# An antibody Fv against a DUF433 domain-containing protein

We start with an antibody Fv whose heavy-chain loops lie across a largely hydrophobic surface of the target, a DUF433 domain-containing protein from Planctomycetia. All structures here, and all judgments of whether binding rises, falls or holds, come from computation rather than measurement.

The target: MPGSVPSARERTAWFLGTPALWPAWPFLPLVRRSQRRLELGVMIDSRSLGLTGRSATVFLANLLALPATLNEFLALPRETFDSAEEVAGAGWCVD

The starting design: VH: QVQLVQSGAEVKKPGASVKVSCKASGYISFRATLNWVRQATGQGLEWMGWMFPESGGTGYAQKFQGRVTMTRNTSISTAYMELSSLRSEDTAVYYCAREDMNLAYKRREGMDVWGQGTTVTVSS VL: QSVLTQPPSVSAAPGQKVTISCSGSSSNIGLFDVYWYQQLPGTAPKLLIYSNSNRASGIPDRFSGSKSGTSATLGITGLQTGDEADYYCGTDDSSQPGVTVFGGGTKLTVL

This is the structural model for those sequences.
Amino acid sequence: MPGSVPSARERTAWFLGTPALWPAWPFLPLVRRSQRRLELGVMIDSRSLGLTGRSATVFLANLLALPATLNEFLALPRETFDSAEEVAGAGWCVD
Amino acid sequence: QVQLVQSGAEVKKPGASVKVSCKASGYISFRATLNWVRQATGQGLEWMGWMFPESGGTGYAQKFQGRVTMTRNTSISTAYMELSSLRSEDTAVYYCAREDMNLAYKRREGMDVWGQGTTVTVSS
Amino acid sequence: QSVLTQPPSVSAAPGQKVTISCSGSSSNIGLFDVYWYQQLPGTAPKLLIYSNSNRASGIPDRFSGSKSGTSATLGITGLQTGDEADYYCGTDDSSQPGVTVFGGGTKLTVL
Repeated sequence: MPGSVPSARERTAWFLGTPALWPAWPFLPLVRRSQRRLELGVMIDSRSLGLTGRSATVFLANLLALPATLNEFLALPRETFDSAEEVAGAGWCVD
Repeated sequence: QVQLVQSGAEVKKPGASVKVSCKASGYISFRATLNWVRQATGQGLEWMGWMFPESGGTGYAQKFQGRVTMTRNTSISTAYMELSSLRSEDTAVYYCAREDMNLAYKRREGMDVWGQGTTVTVSS
Repeated sequence: QSVLTQPPSVSAAPGQKVTISCSGSSSNIGLFDVYWYQQLPGTAPKLLIYSNSNRASGIPDRFSGSKSGTSATLGITGLQTGDEADYYCGTDDSSQPGVTVFGGGTKLTVL
């Protein structure tokens, strides 16, 4: 029964797509391990906030050190995906 | 130190609209929402919705969807709540309140700064 | 009808202890932190407790909070007449992003 127990990746993708569950809403901190390095990312609930074109975007940032304004945040380096499943598939996990 | 100062009391007739202002003195981070909460005499707190000042985005409680509009004018650090098609049961004190995020806990802090309240009386 | 259930009133003598309960569900208290607010007569609410158990700035340590499962409790020891107020619990809910739900409030009388 392959669909009876969702994988960690499937659970992550579902959580990324469910901003109502985010404890730090409108933000969600993410982490990815890459070649003995820890990468930090942040998603923003762009749909709820009325920010177009940001729905599956991971900003390369530390939630503890965000810039002072939204415009500065939106200008940060980022990885853009087609879906929450692709974000999880790229190795991003909820921090 | 942030303070929220609201506009003065209003008396309205049924069917009218009211627009309450909430002016912030001090810095409000872009992480924060401004919330509107009302309280009828002798009743509890009722959440109406949030507004995100940096984008103007809003989320409204289902009960008020279609009757409430929350806006802001960033150049004067002022938020507004407008409630239309007023009825007698809309008679209440209306509060604005800031909710920020606690970065150390990575969690929302609750509503830590409140305006003084604006009494709206709806009577014929 | 409030989403979170609180007793309508509680009372105790000065110097005594009271607890105020707040009962919710798996969609709110079961998932999210609980906050407590004090509303003195004729004033705006004031944050007492955030993140279930942390006191807001300036709140004395005789105020405490806790959470277990889908319920939360505010504790007040060493009651003073100045503690007479309405007390509200609040939390998030999974029904929509950014929503806040409140309890119906508890009137504390210090006799």

Numbering is sequential along each chain, not by an antibody scheme. Target W25 is surrounded by heavy-chain T33, W50 and R108 and light-chain P97. Heavy-chain F30 rests on a patch around target F27, L70 and F73, while CDR-H2 covers target L49. CDR-H3 reaches target L63 and D95, and the light chain meets target P19 to L21.

## CDR-H3 and CDR-H2 at target D95 and L49

Our first substitution is heavy-chain K106→S. The lysine lies against target L63 and L64 and forms a salt bridge with target D95. The variant scores below the starting design, which remains the running best. Serine only grazes the surface, probably too short to replace the packing and lacking the charge for the bridge.

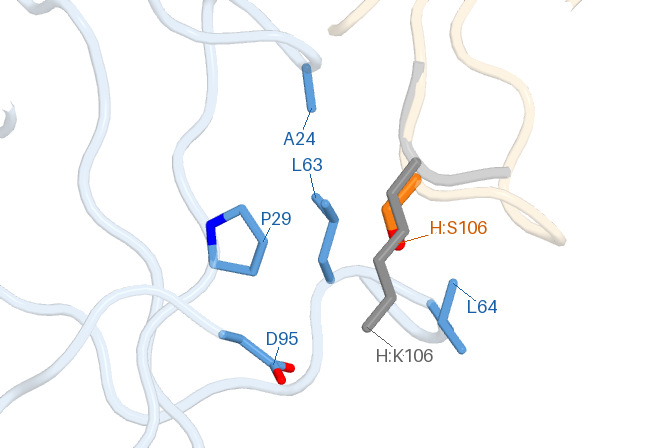
Heavy-chain K106→S near target L63, L64 and D95, with the old side chain gray, the new one orange and target residues blue. Throughout, dashed lines are the polar contacts of just the one model drawn; some don't hold up in repeat predictions, and the text doesn't count them.

Heavy-chain K106→I replaces the same bridging lysine with a branched hydrocarbon. It ranks far lower, and the model cannot place the antibody reliably. Hydrophobicity alone seems insufficient here, though we have no contacts to explain why isoleucine fares worse than serine.

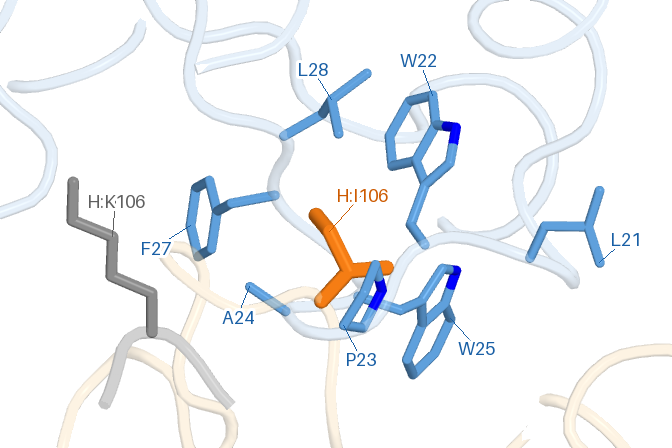
Heavy-chain K106→I, laid onto the earlier pose, near target P23, A24, W25 and F27.

Now take heavy-chain F52→D, where the phenylalanine leans on target L49. By the score this is far inferior, and no dependable binding arrangement emerges. A carboxylate is presumably costly to strip of water beside a leucine.

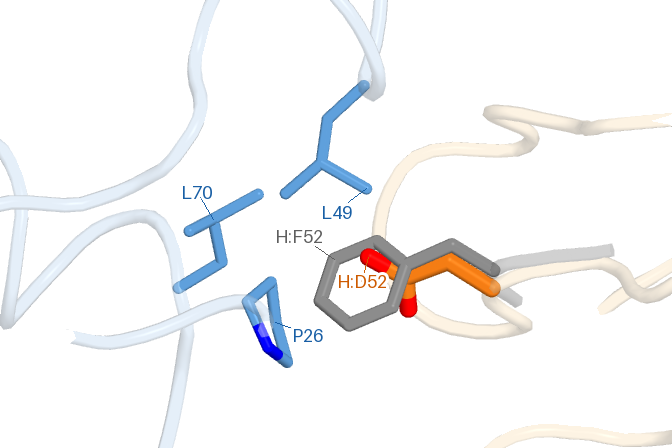
Heavy-chain F52→D, laid onto the earlier pose, with target P26, L49 and L70.

## Around target L21, L49 and W25

Light-chain S94→N changes a serine that just brushes target A20 and L21. The variant scores about level with the running best, so serine stays. Asparagine makes equally faint contact, suggesting a position at the rim of the interface.

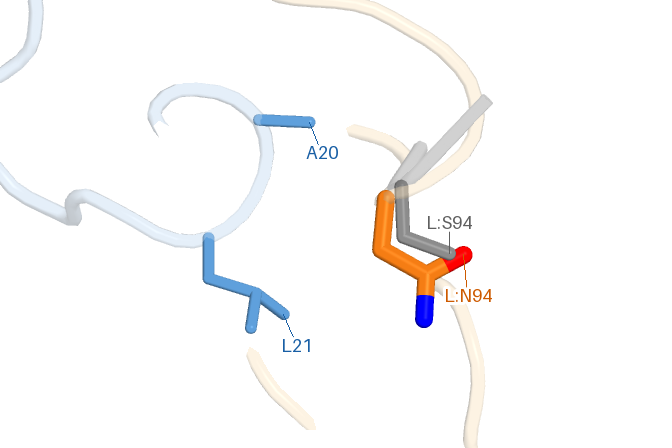
Light-chain S94→N beside target A20 and L21.

With heavy-chain F52→T, the ring against target L49 gives way to a small, neutral side chain. This scores far below the running best, and its placement is uncertain. Since threonine is uncharged, loss of the ring now looks like the problem it shares with aspartate.

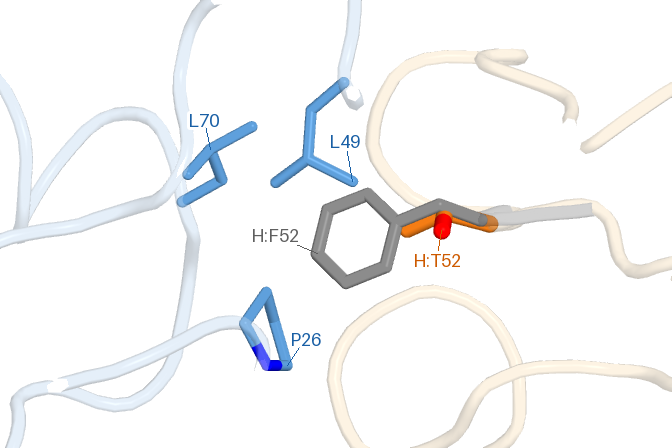
Heavy-chain F52→T, laid onto the earlier pose, with target P26, L49 and L70.

Next is heavy-chain R108→L. The arginine lies against target W25, and its backbone hydrogen-bonds to that of target P23. The variant ranks far lower and yields no trustworthy complex. Arginine's flat, positive head suits a tryptophan ring, an interaction leucine probably cannot replace.

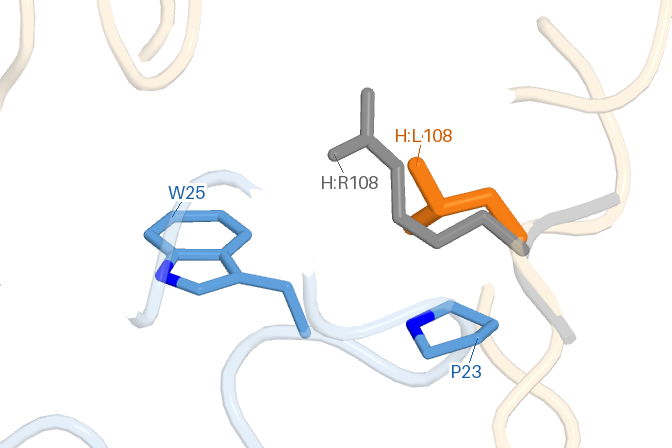
Heavy-chain R108→L, laid onto the earlier pose, with target P23 and W25.

Light-chain S94→Y puts a large ring where serine skims target A20 and L21. The ranking is essentially unchanged, and we keep serine. Tyrosine does settle against target L21, but the contact may be too exposed to matter.

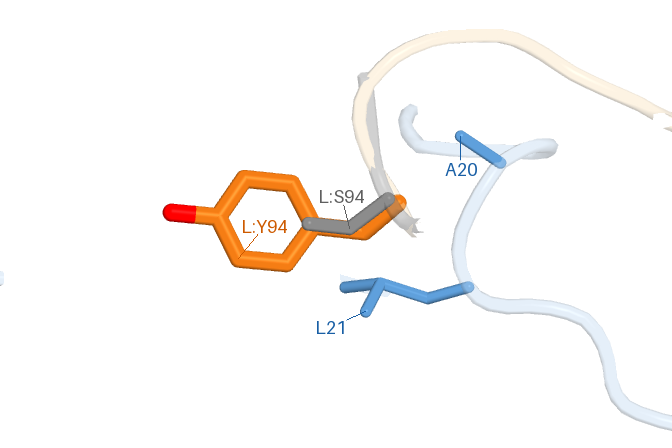
Light-chain S94→Y beside target A20 and L21.

What about a positive charge in place of that lightly engaged serine, light-chain S94→K? It scores about the same and is not carried forward. Lysine also reaches target L21, so this position appears to accept varied chemistry without rewarding it.

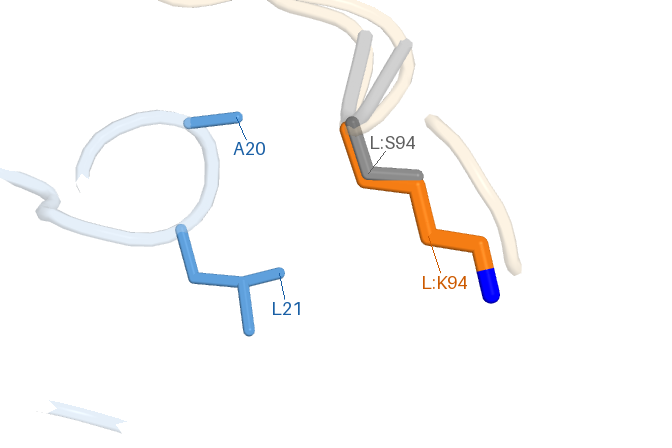
Light-chain S94→K beside target A20 and L21.

## The heavy-chain loops and the target's leucines

Heavy-chain F30→N replaces a ring that contacts target F27, L66, A68, T69, L70 and F73. The variant scores far below the running best. Asparagine hydrogen-bonds to the backbone of target L70, but the antibody shifts, and heavy-chain Y27, R31 and T33 lose contacts. We can infer that the ring anchors CDR-H1 in a way the hydrogen bond cannot.

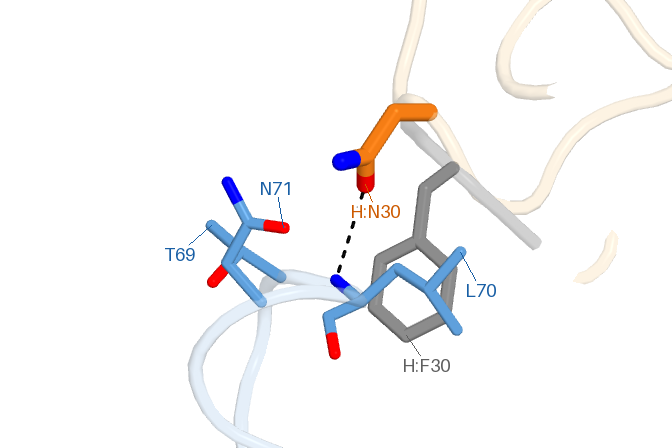
Heavy-chain F30→N, with the old binder laid onto the new pose, near target T69, L70 and N71.

Heavy-chain K106→R returns us to the lysine that touches target L63 and L64 and pairs with target D95. This variant ranks higher and becomes the running best. Arginine keeps the salt bridge and the contact with target L63, although packing against target L64 is lost, as is the backbone bond between heavy-chain R108 and target P23. Its broader charged head may engage the carboxylate better, but the contacts alone do not explain the gain. Together with serine and isoleucine, it points to a need for a long, positive side chain.

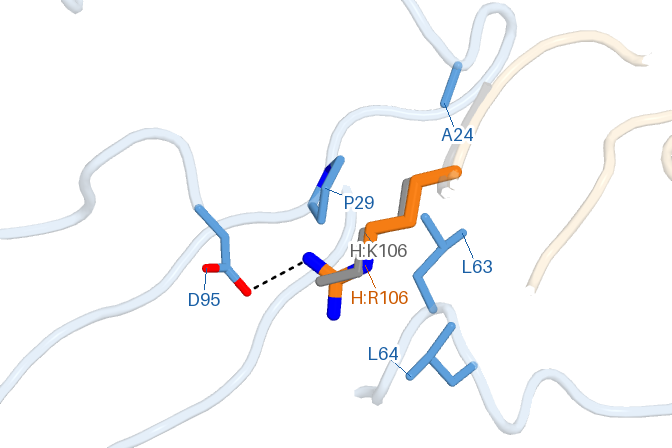
Heavy-chain K106→R near target L63, L64 and D95.

On that background comes heavy-chain F52→E, again replacing the ring on target L49. It is far inferior by the score, with no reliably modelled complex. Glutamate's extra length over aspartate apparently does nothing to suit an acid to this nonpolar spot.

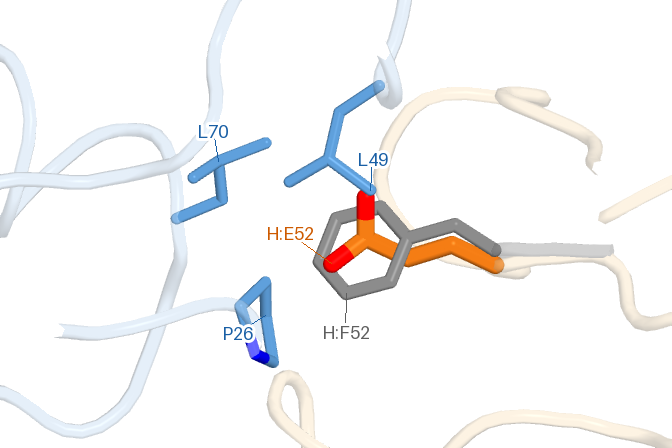
Heavy-chain F52→E, laid onto the earlier pose, with target P26, L49 and L70.

## CDR-L3 and CDR-H3 along target A20 to W25

Light-chain D92→R reverses the charge of a residue that has no consistent contact with the target. The variant is superior by the score, so the running best now carries this substitution along with heavy-chain K106→R. The new arginine hydrogen-bonds to the backbone of target A20, W22 and P23, where a short helix gives way to a loop. Such places often expose carbonyl oxygens, which arginine can reach and donate to while aspartate cannot, and that likely explains the gain. Elsewhere, heavy-chain F52 adds contact with target W25 and P26, while heavy-chain F30 lets go of target L66.

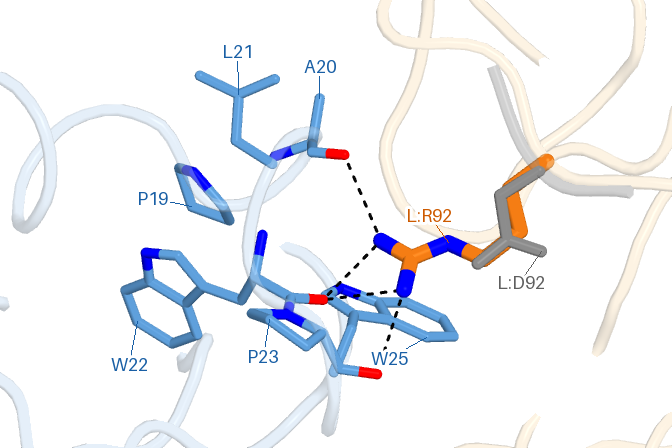
Light-chain D92→R with target A20, W22, P23 and W25.

Light-chain G98→I adds a side chain where glycine scarcely meets target W25. It ranks far lower than the running best. Isoleucine contacts target A20 and W25, but heavy-chain F52 loses target W25, and light-chain R92 loses its bond to target P23. The bulk seems to displace better interactions, and the loop may also need glycine's flexibility.

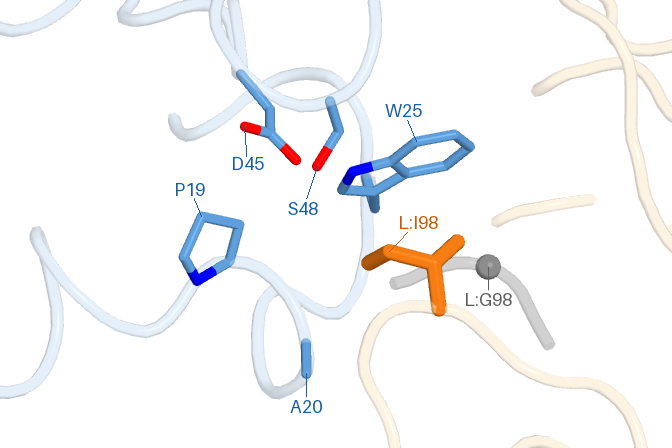
Light-chain G98→I near target A20, W25 and S48.

Consider heavy-chain R108→Y. In the running best, this arginine rests on target W25 and hydrogen-bonds to its backbone. The variant scores below that design. Tyrosine makes neither interaction and merely grazes target P23, while heavy-chain F52 comes away from target W25 and P26. An aromatic ring apparently cannot match arginine's combination of reach and bonding.

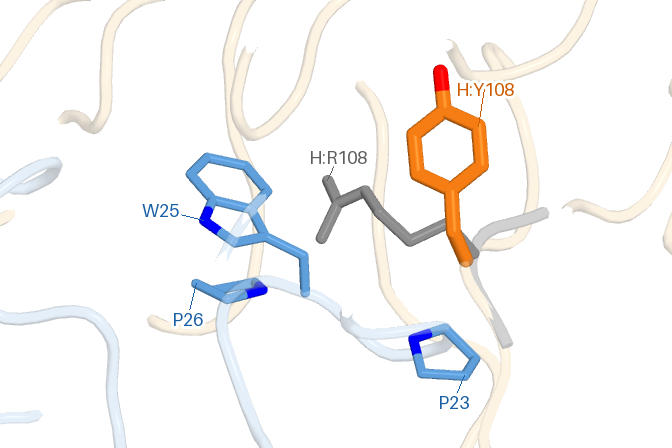
Heavy-chain R108→Y with target P23, W25 and P26.

## CDR-H2 over target L49

Heavy-chain F52→Y adds a hydroxyl to the ring that now touches target W25, P26 and L49. The two designs rank about equally, and phenylalanine stays. Tyrosine holds only target L49, with small contact gains and losses nearby. Set against aspartate, threonine and glutamate, this suggests that an aromatic ring on that leucine is what counts.

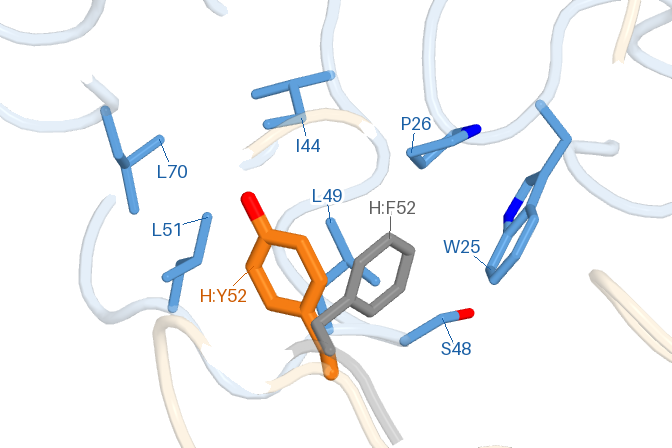
Heavy-chain F52→Y near target W25, P26, L49 and L70.

Heavy-chain S55→V replaces a serine that touches target L49 and hydrogen-bonds to its backbone. The score hardly moves, so the running best stands. Valine gives up that bond but nestles against target L49, G50, L51 and L70. Heavy-chain G57 gains a backbone bond to target L49, while heavy-chain E54 loses its bond to target L70. These exchanges plausibly cancel.

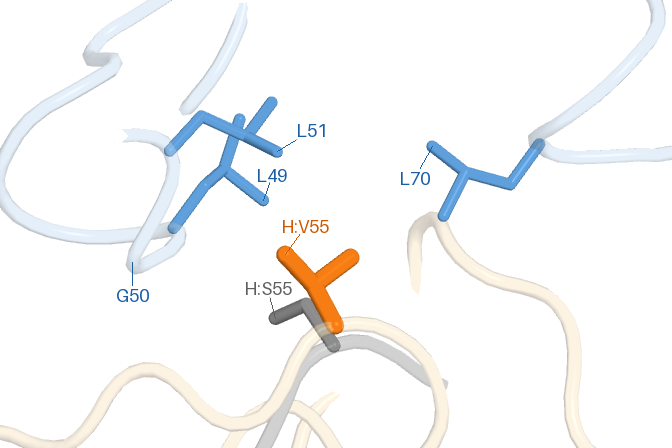
Heavy-chain S55→V with target L49, G50, L51 and L70.

## The surroundings of target W25

Heavy-chain R108→T shortens the residue that lies along target W25 and bonds to its backbone. This variant ranks lower. Threonine only brushes target P23, and heavy-chain F52 again loses target W25 and P26. With leucine and tyrosine also falling short, arginine seems to matter both for its own contacts and for its neighbors'.

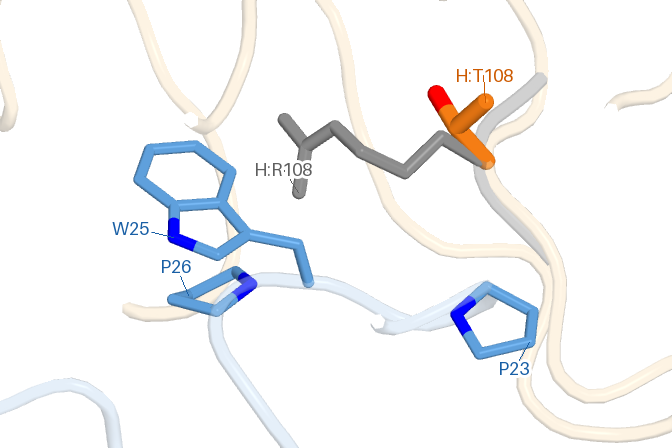
Heavy-chain R108→T with target P23, W25 and P26.

Light-chain G98→W puts an indole where glycine sits just within reach of target W25. It scores far below the running best. The two tryptophans meet, but heavy-chain T33 and F52 lose their hold on target W25. As with isoleucine, the newcomer probably crowds a site that is already well filled.

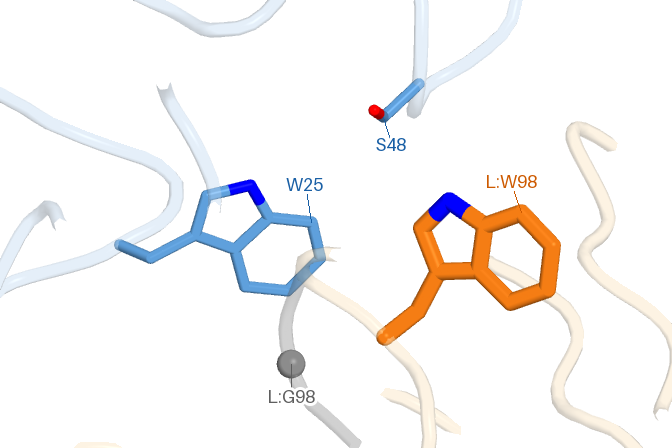
Light-chain G98→W near target W25 and S48.

## What this target wants from a binder

The overall best design combines heavy-chain K106→R with light-chain D92→R. It ranks far higher than the start, and its interface is predicted with confidence.

Its sequence: VH: QVQLVQSGAEVKKPGASVKVSCKASGYISFRATLNWVRQATGQGLEWMGWMFPESGGTGYAQKFQGRVTMTRNTSISTAYMELSSLRSEDTAVYYCAREDMNLAYRRREGMDVWGQGTTVTVSS VL: QSVLTQPPSVSAAPGQKVTISCSGSSSNIGLFDVYWYQQLPGTAPKLLIYSNSNRASGIPDRFSGSKSGTSATLGITGLQTGDEADYYCGTRDSSQPGVTVFGGGTKLTVL

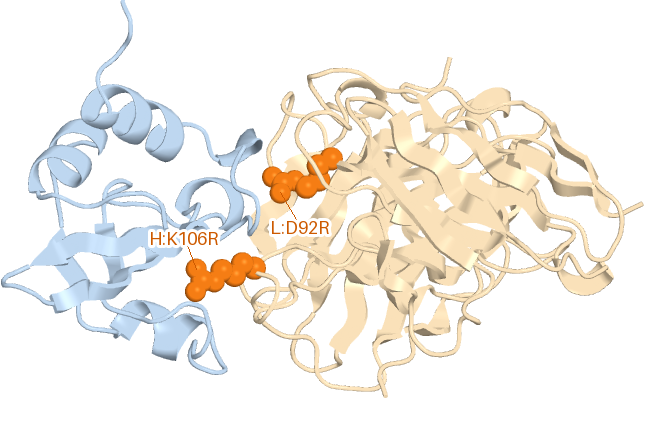
The whole final complex, with the target pale blue, the binder pale orange and side chains that differ from the start as orange spheres.

The predictions favor aromatic rings on the target's hydrophobic patches: phenylalanine at heavy-chain 30 against target F27, L70 and F73, and phenylalanine or tyrosine at heavy-chain 52 against target L49. They favor arginine where a long hydrogen-bond donor can find a partner: heavy-chain 106 at target D95, heavy-chain 108 at target W25, and light-chain 92 at the backbone of target A20, W22 and P23.

Light-chain 94 tolerates varied side chains and heavy-chain 55 accepts valine, with no predicted benefit. Trading the rings for smaller polar or acidic residues, removing the positive side chains at heavy-chain 106 or 108, or putting bulk in place of light-chain G98 is expected to reduce affinity. Around target W25 especially, the predictions favor additions that preserve the packing already on that ring.